Mutational analysis of a nanobody designed against ribonuclease P protein

The target was the ribonuclease P protein component from the Terrabacteria group.

Target sequence: MLPAQVRPLSSAAAFRLAYREGRRLTGDVAVLYARPNGLPVTRFGISVRRSAGGAVRRNRVRRRVREAIRLEQDRVAGGFDVVLVPRLPAADARFTALREAVRDLLMQAGVVRGAGEGF

Starting nanobody, numbered sequentially along the chain: EVQLVESGGGVVQPGGSLRLSCAASGFTVSGHIMYWYRQAAGIERELIATITRDDGLYYVDSVKGRFTISRDNSENTMYLQMNSLRAEDTGLYYCARLYNGPPPEIYWGQGTLVTVSS

Backbone model:
């Protein structure tokens, strides 16, 4: 039984702290905020703005981003609170492009395991 | 084996300064997220400062502007410079590192005591 390195971020305070103090990275389809959390796990939040559309569209974007995170989770380092804020093109992007954009943001933020970690 | 050894604690008057050191062995400080925690009597350990692999610096509000985390990769040592110390800063100070292997773990030093008293 392997410990999970990835958990949902559920606290409004943790979202606000990520926005206020986290490193902000902007990609074509999403903005990523990341800050260290002092824990062995990384927690992910997804914040879809009302400007992204009605409830159905926003829920679809949330599910697509959640799935992209799930598919990348084996690469994810512990120790961060991460908030992803999809931009307007995220709803219409091909899923593979969305997943690659999420991966690229995680890499830029240093939220992925590297060759020098954990050996 | 991984070891973290804190030093530099002591007794100091309010408004004074101390510099804590965390000497690391068994890993390189530059390759890992490193932390300072503190623990006052009867209270849970509090994360107070973090330095990331890319030298990002993070502090809790109660120490911002007064404490500075840094590291010296050539000496494999992390530091905490503490200025403008207050009685509330009294406690046992721990350095720690995140190990991102399976399973992920936080490795702790033994702590160094800081007492701020008039």
């Amino acid at each position: 039984m392997l410990p999970a390195q990835v958990r949902p971020l559920s606290s409004a305070a943790a979202f606000r702290l990520a926005y206020r103090e986290g490193r902000r990275l902007t990609g074509d389809v999403a903005v990523l905020y990341a800050r260290p959390n002092g824990l062995p796990v990384t927690r992910f939040g997804i914040s879809v703005r009302r400007s992204a559309g009605g409830a159905v569209r926003r829920n679809r974007v949330r599910r697509r981003v959640r799935e992209a995170i799930r598919l990348e989770q084996d690469r994810v380092a512990g120790g961060f609170d991460v908030v992803l804020v999809p931009r307007l093109p995220a709803a219409d992007a091909r899923f593979t492009a969305l997943r690659e954009a999420v991966r690229d943001l995680l890499m830029q933020a240093g939220v992925v395991r590297g060759a020098g970690e954990g050996f | 084996e991984v070891q973290l050894v804190e030093s530099g604690g002591g007794v100091v008057q309010p408004g004074g300064s101390l510099r804590l050191s965390c000497a690391a062995s068994g890993f390189t400080v530059s390759g890992h997220i490193m932390y300072w925690y503190r623990q006052a009597a009867g209270i849970e350990r509090e994360l107070i400062a973090t330095i990331t692999r890319d030298d990002g610096l993070y502090y809790v509000d109660s120490v911002k502007g007064r404490f500075t985390i840094s590291r010296d990769n050539s000496e494999n040592t992390m530091y905490l410079q503490m200025n403008s110390l207050r009685a509330e800063d009294t406690g046992l100070y721990y350095c720690a590192r995140l190990y991102n292997g399976p399973p992920p773990e936080i490795y702790w030093g033994q702590g160094t005591l800081v007492t701020v008293s008039s």

Every structure and binding outcome described here was predicted by computation, and none was measured.

1. The first step combined D54K and Y59R in CDR2 with G101A in CDR3, and the variant scored far below the starting design, its parent. Binder Asp54 had formed a salt bridge with target Arg23, whereas Tyr59 and Gly101 had only grazed the target. The variant could not be placed reliably. A lysine facing Arg23 would replace attraction with repulsion, a plausible cause that was not tested alone.

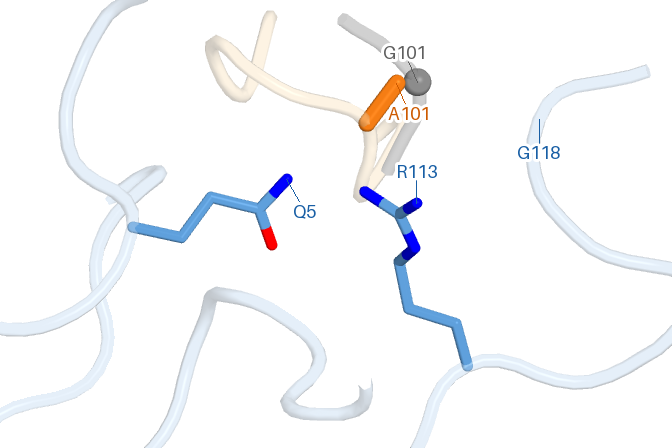
G101A is overlaid on the parent's pose, with the old residue gray, the new one orange and target Gln5, Arg113 and Gly118 blue. In every panel, a dashed line is a polar contact in that particular model; the text counts only contacts that most of the models share.

2. With Y58F in CDR2 and P104M in CDR3, predicted affinity decreased sharply. In the parent, Tyr58 lay against target Arg35 and Pro36, and Pro104 against target Gln5 and Pro40. No dependable binding mode emerged, so the loss of the tyrosine hydroxyl could not be separated from the exchange of a compact proline for a long, flexible methionine.

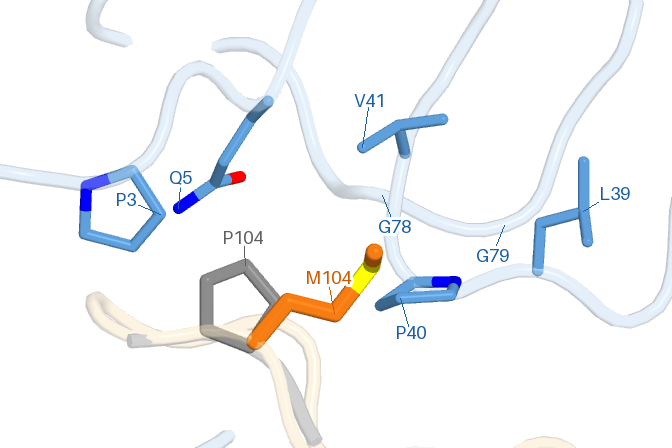
P104M is overlaid on the parent's pose near target Gln5, Pro40 and Gly78.

3. T50N and R53G in CDR2, together with L98V in CDR3, came out far behind in the prediction. Binder Thr50 had rested on target Pro36, Arg53 had paired with target Glu117, and Leu98 had made only marginal contact. The new complex was uncertain. Glycine cannot form that salt bridge and may loosen the loop, but any of the three mutations could have contributed.

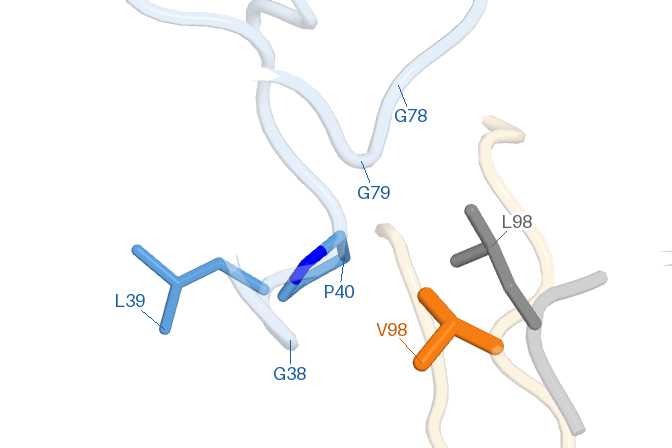
L98V is overlaid on the parent's pose near target Leu39, Pro40, Gly78 and Gly79.

4. The predicted effect of G31R and H32N in CDR1 with N100Q in CDR3 was positive. Binder Gln100 retained the asparagine's contacts with target Ala77 and Gly78, including a hydrogen bond to the Gly78 backbone. It also reached target Phe119 and added a bond between its own backbone and that of Gly78, while binder Ile106 met target Pro40. Neither new CDR1 residue held a steady contact, which suggests, without proving, that the longer amide mattered most. All three mutations were carried forward.

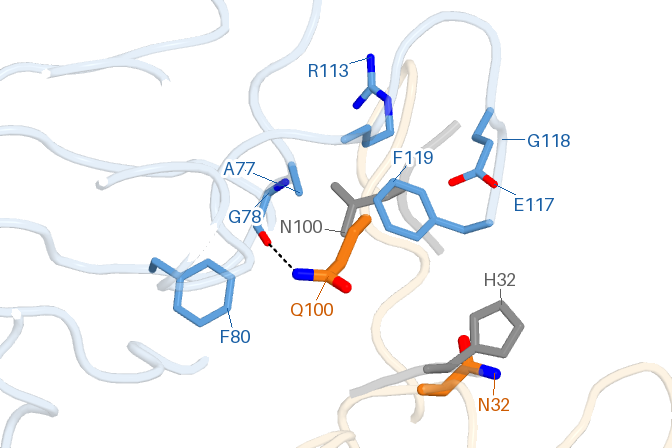
N100Q and H32N are shown with target Ala77, Gly78, Glu117 and Phe119.

5. A variant carrying R31S, Y58W and Q100N, one in each CDR, was far inferior by the score. In the parent, Arg31 had no stable partner, Tyr58 leaned on target Pro36, and Gln100 held the target loop at Gly78. The variant's placement was unreliable. The bulkier tryptophan and the shortened amide were both possible causes.

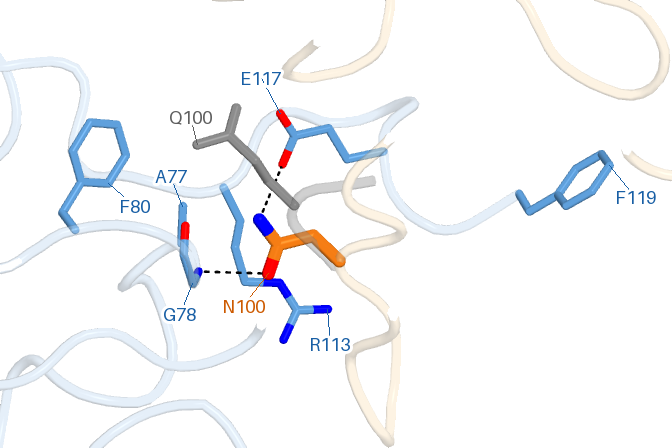
Q100N is shown with target Ala77, Gly78 and Phe119.

6. On its own, T50F in CDR2 had a strongly negative predicted effect. The small threonine had sat against target Pro36, and with phenylalanine no credible complex was obtained. The position probably lacks room for an aromatic ring, even though its partner is nonpolar.

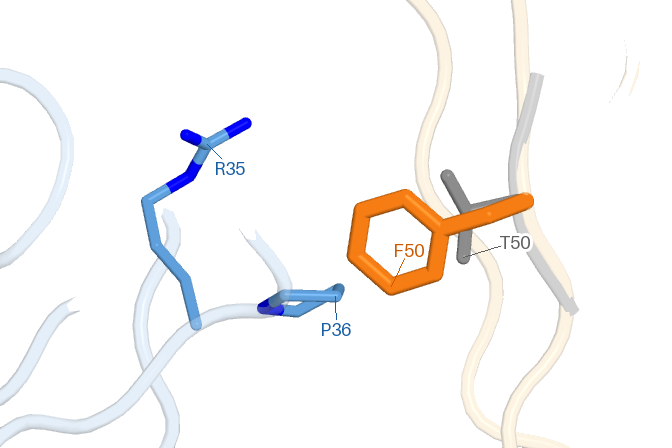
T50F is overlaid on the parent's pose beside target Arg35 and Pro36.

7. Y59V in CDR2 with Q100N and P102W in CDR3 scored below the parent. The nanobody shifted: Trp102 settled against target Leu2 and Pro3, and Val59 lost the tyrosine's faint contact with target Glu21. Binder Asn100 still bonded to target Gly78, but without the link between the two backbones. Binder Arg53 gained polar contacts, while Thr52 left target Pro36 and Pro104 left target Gly78. The gains apparently did not offset the losses.

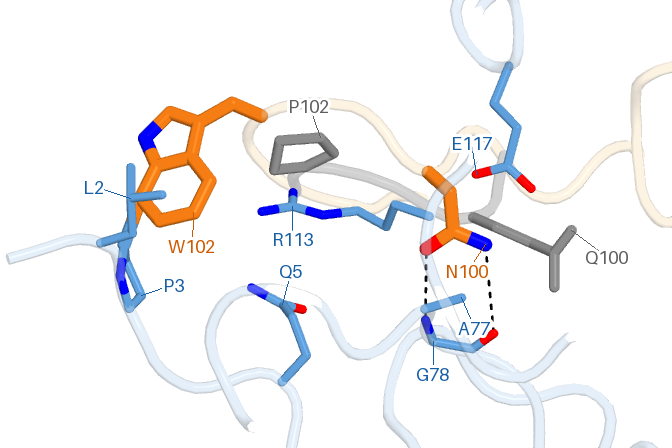
Q100N and P102W are shown with target Leu2, Pro3, Ala77 and Gly78.

8. Predicted affinity increased with the single CDR2 mutation T52L. Like the threonine before it, Leu52 lay against target Pro36, and elsewhere binder Pro102 moved onto target Arg113. A larger, wholly nonpolar side chain probably suited the proline ring and its surroundings better. This variant became the parent.

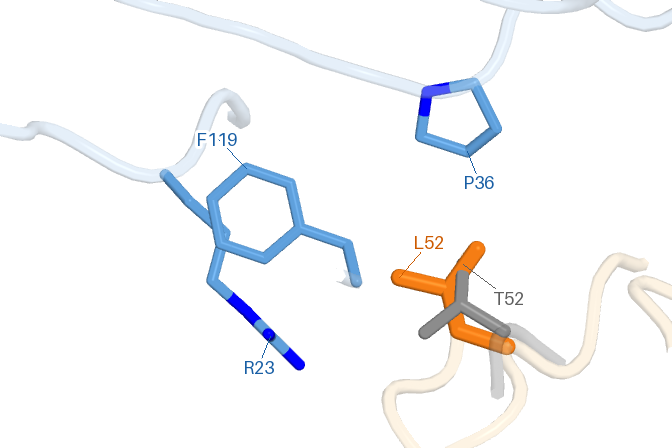
T52L is shown with target Arg23, Pro36 and Phe119.

9. Pairing G56Y in CDR2 with Q100L in CDR3 put the design far behind in the prediction. Binder Tyr56 gained contact with target Arg23, and Leu52 moved from target Pro36 to Phe80. Binder Leu100 still touched target Ala77, but the hydrogen bonds to Gly78 were gone. Removing the amide that engaged this backbone was a likely cause, although the tyrosine may have shared responsibility.

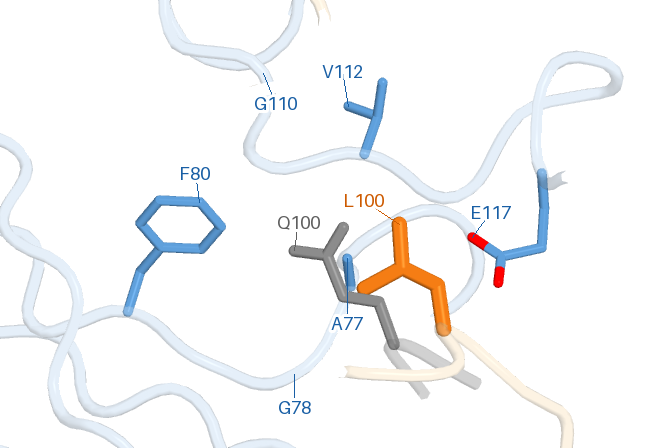
Q100L is shown with target Ala77, Gly78 and Phe80.

10. D54S in CDR2 was inferior to the parent by the score. The aspartate's salt bridge with target Arg23 disappeared, and the neutral serine found no lasting partner. Because the mutation came alone, it supported the value of a negative charge at this position.

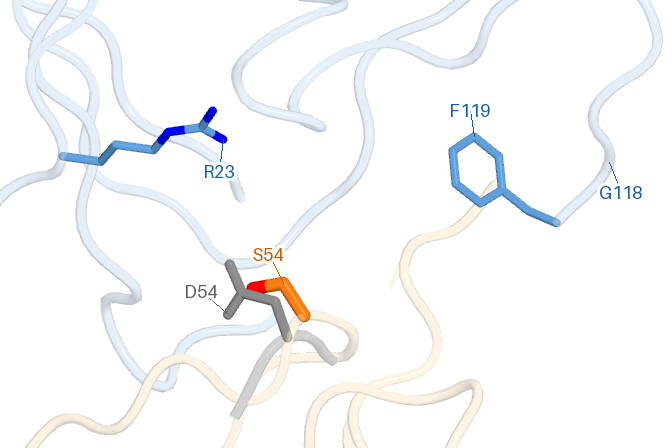
D54S is shown with target Arg23, Gly118 and Phe119.

11. G56A in CDR2 left predicted affinity essentially unchanged. Alanine, like glycine, only brushed target Arg23, so the added methyl group seemed to offer little. Binder Pro104 gained contact with target Gln5, but the parent was retained.

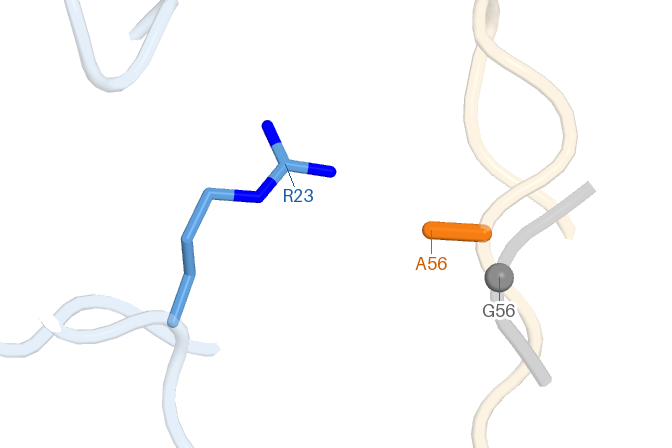
G56A is shown beside target Arg23.

12. Two CDR3 prolines were replaced, by P102R and P104V, and the variant came out ahead in the prediction. Binder Val104 kept the contact with target Pro40 and exchanged Gly78 for Gln5. Binder Arg102 lay along target Arg113 despite their like charges. Elsewhere, binder Arg31, Leu52 and Tyr58 gained contacts with target Gly116, Phe80 and Arg35, respectively, while Gln100 lost its main-chain bond to target Gly78. Removing the prolines may have let the interface settle differently, though neither mutation could be credited alone. Both were kept.

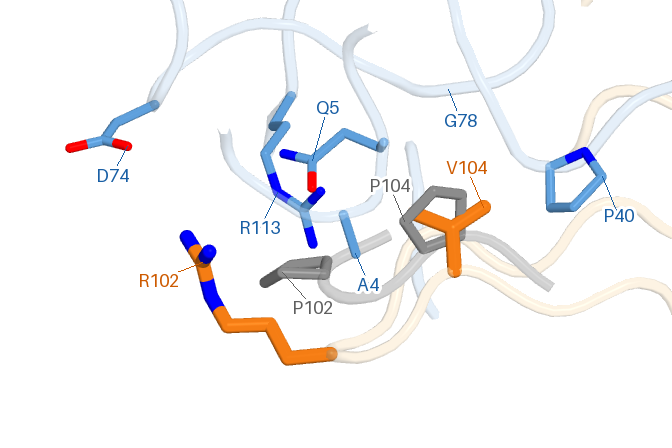
P104V and P102R are shown with target Gln5, Pro40, Gly78 and Arg113.

13. G56A was tested again in the new parent, and its predicted effect was negative. The glancing contact with target Arg23 was unchanged, but binder Phe27 lost target Phe119 and Ile106 lost target Pro40. The local contacts did not explain the decline, and the mutation's effect appeared to depend on the surrounding sequence.

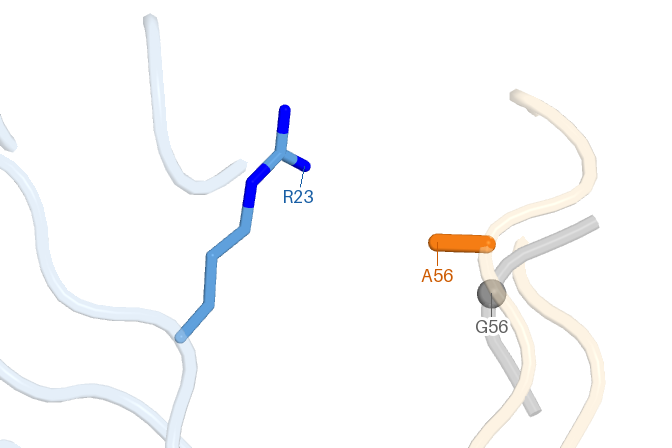
G56A is shown with target Arg23.

14. Predicted affinity decreased with L52I in CDR2 and R97W in CDR3. Binder Ile52 stayed against target Phe80, and Trp97, like the arginine, only skimmed the target's C-terminal end. Further away, binder Phe27 and Arg31 lost their contacts with that end, and framework Lys64 lost its salt bridge with target Glu21. The cost may therefore have been indirect.

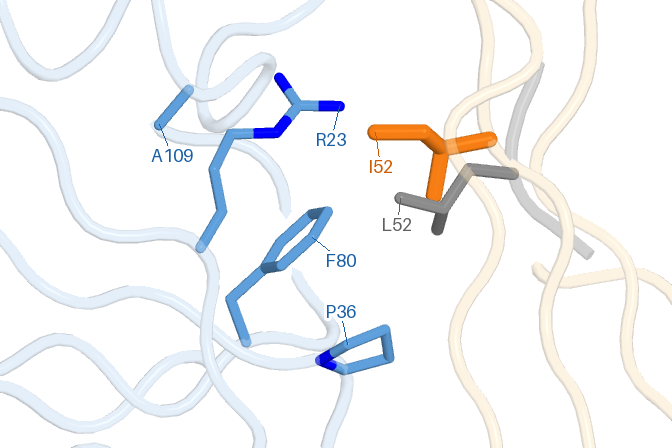
L52I is shown with target Arg23, Pro36 and Phe80.

15. The single CDR3 mutation Q100D scored far below the parent. Binder Gln100 had touched target Ala77 and Glu117 and formed hydrogen bonds with target Gly78 and Arg113. With aspartate, no trustworthy arrangement was found. Its shorter side chain cannot donate a hydrogen bond and would bring negative charge near Glu117, either of which could explain the result.

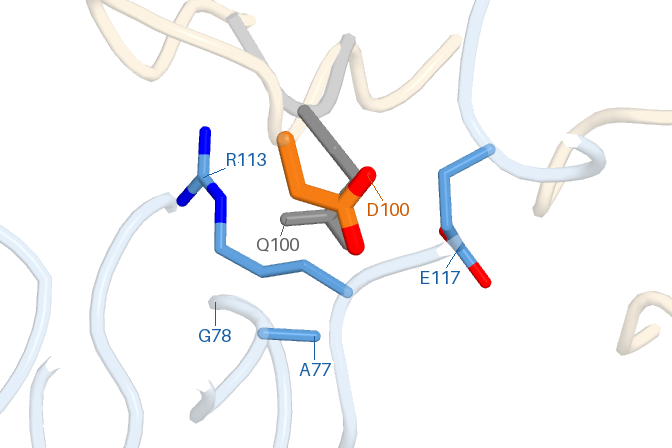
Q100D is overlaid on the parent's pose near target Ala77, Gly78, Arg113 and Glu117.

16. G26I in CDR1 came out about level with the parent and was not adopted. Both residues made only slight contact with target Phe119, suggesting a peripheral position that tolerated bulk without using it. A new contact between binder Arg102 and target Leu2 brought no evident benefit.

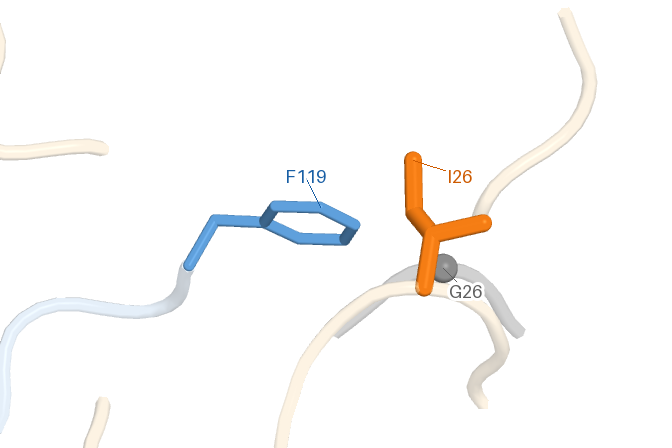
G26I is shown beside target Phe119.

17. Combining L52Q and R53N in CDR2 with V104G in CDR3 caused a large decrease in predicted affinity. The parent's Leu52 had covered target Phe80, its Arg53 had paired with target Glu117, and its Val104 had rested on target Gln5 and Pro40. The variant had no well-defined position, plausibly because nonpolar packing and a charge pair were removed together.

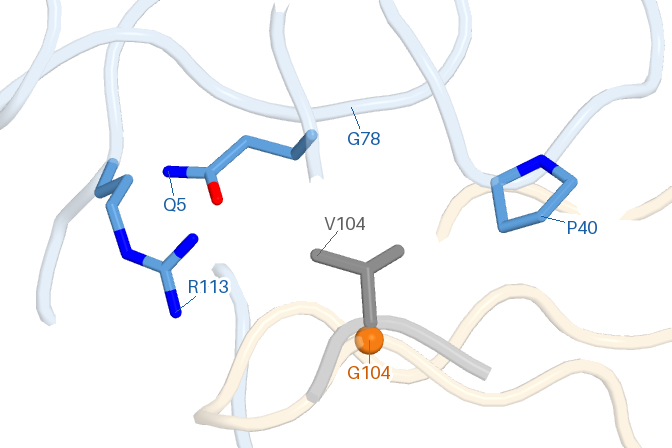
V104G is overlaid on the parent's pose near target Gln5, Pro40 and Gly78.

18. For Y35A in CDR1, the predicted effect was negative. The tyrosine had covered target Gly38, with which alanine made no steady contact. Framework Tyr37 and Leu47 closed in on that glycine, but binder Lys64 lost its salt bridge and Val104 lost target Gln5. A broad ring seemed to suit a stretch of backbone that has no side chain of its own.

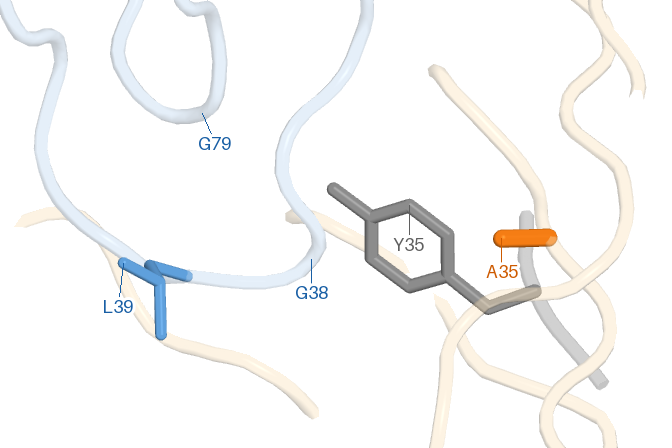
Y35A is shown with target Gly38, Leu39 and Gly79.

19. N32H in CDR1 and L52T in CDR2 restored two starting residues, and the variant was far inferior by the score. Binder Asn32 had lightly touched target Gly116 to Gly118, and Leu52 had lain on target Phe80. The complex could no longer be modelled with confidence. The result agreed with leucine's advantage in step 8, although the histidine may also have contributed.

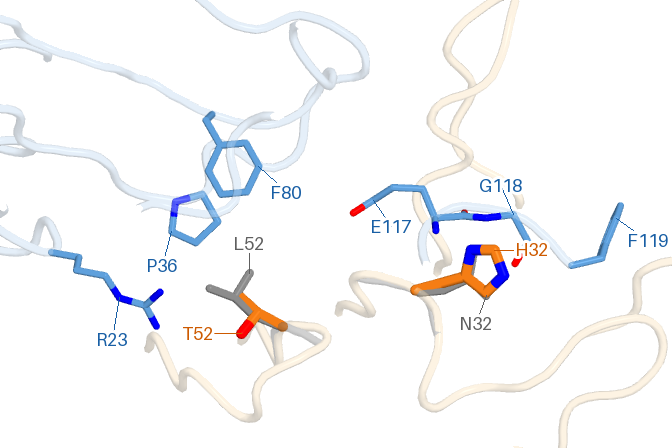
L52T and N32H are overlaid on the parent's pose near target Pro36, Phe80, Glu117 and Gly118.

The best design was the one from step 12, carrying G31R, H32N, T52L, N100Q, P102R and P104V. It scored far above the starting nanobody, and its interface was predicted with confidence.

Final sequence: EVQLVESGGGVVQPGGSLRLSCAASGFTVSRNIMYWYRQAAGIERELIATILRDDGLYYVDSVKGRFTISRDNSENTMYLQMNSLRAEDTGLYYCARLYQGRPVEIYWGQGTLVTVSS

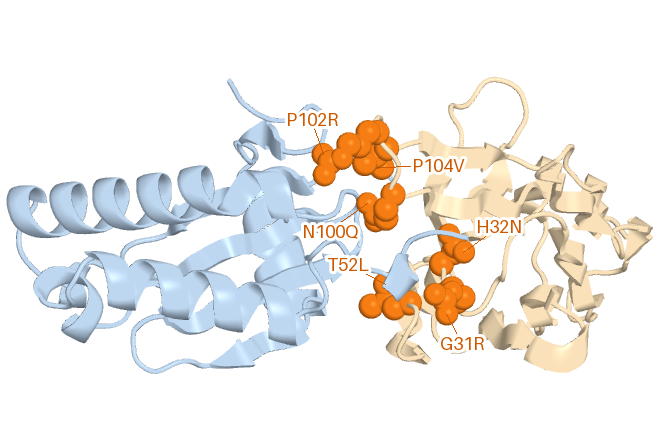
The final complex is shown with the target pale blue, the binder pale orange and the side chains that differ from the start as orange spheres.

Against this target, the predictions favored nonpolar packing around target Pro36, Gly38, Pro40 and Phe80. The binder supplied it with a small residue at 50, leucine at 52, tyrosines at 35 and 58, and the aliphatic Ile33, Val104 and Ile106. Exposed target backbone called for hydrogen bond donors, with framework Tyr37 at target Gly38 and binder Gln100 at target Gly78. Complementary charges surrounded this patch: binder Asp54, Arg53, Lys64 and Asp61 paired with target Arg23, Glu117, Glu21 and Arg20, respectively.

Single mutations gave the clearest evidence of what to avoid, namely a bulky ring at binder position 50, an acid at 100, and loss of the ring at 35 or the charge at 54. Combined mutations also argued, less directly, against removing Arg53 or putting leucine or asparagine at 100. Added bulk at the marginal positions 26 and 56 brought no predicted gain.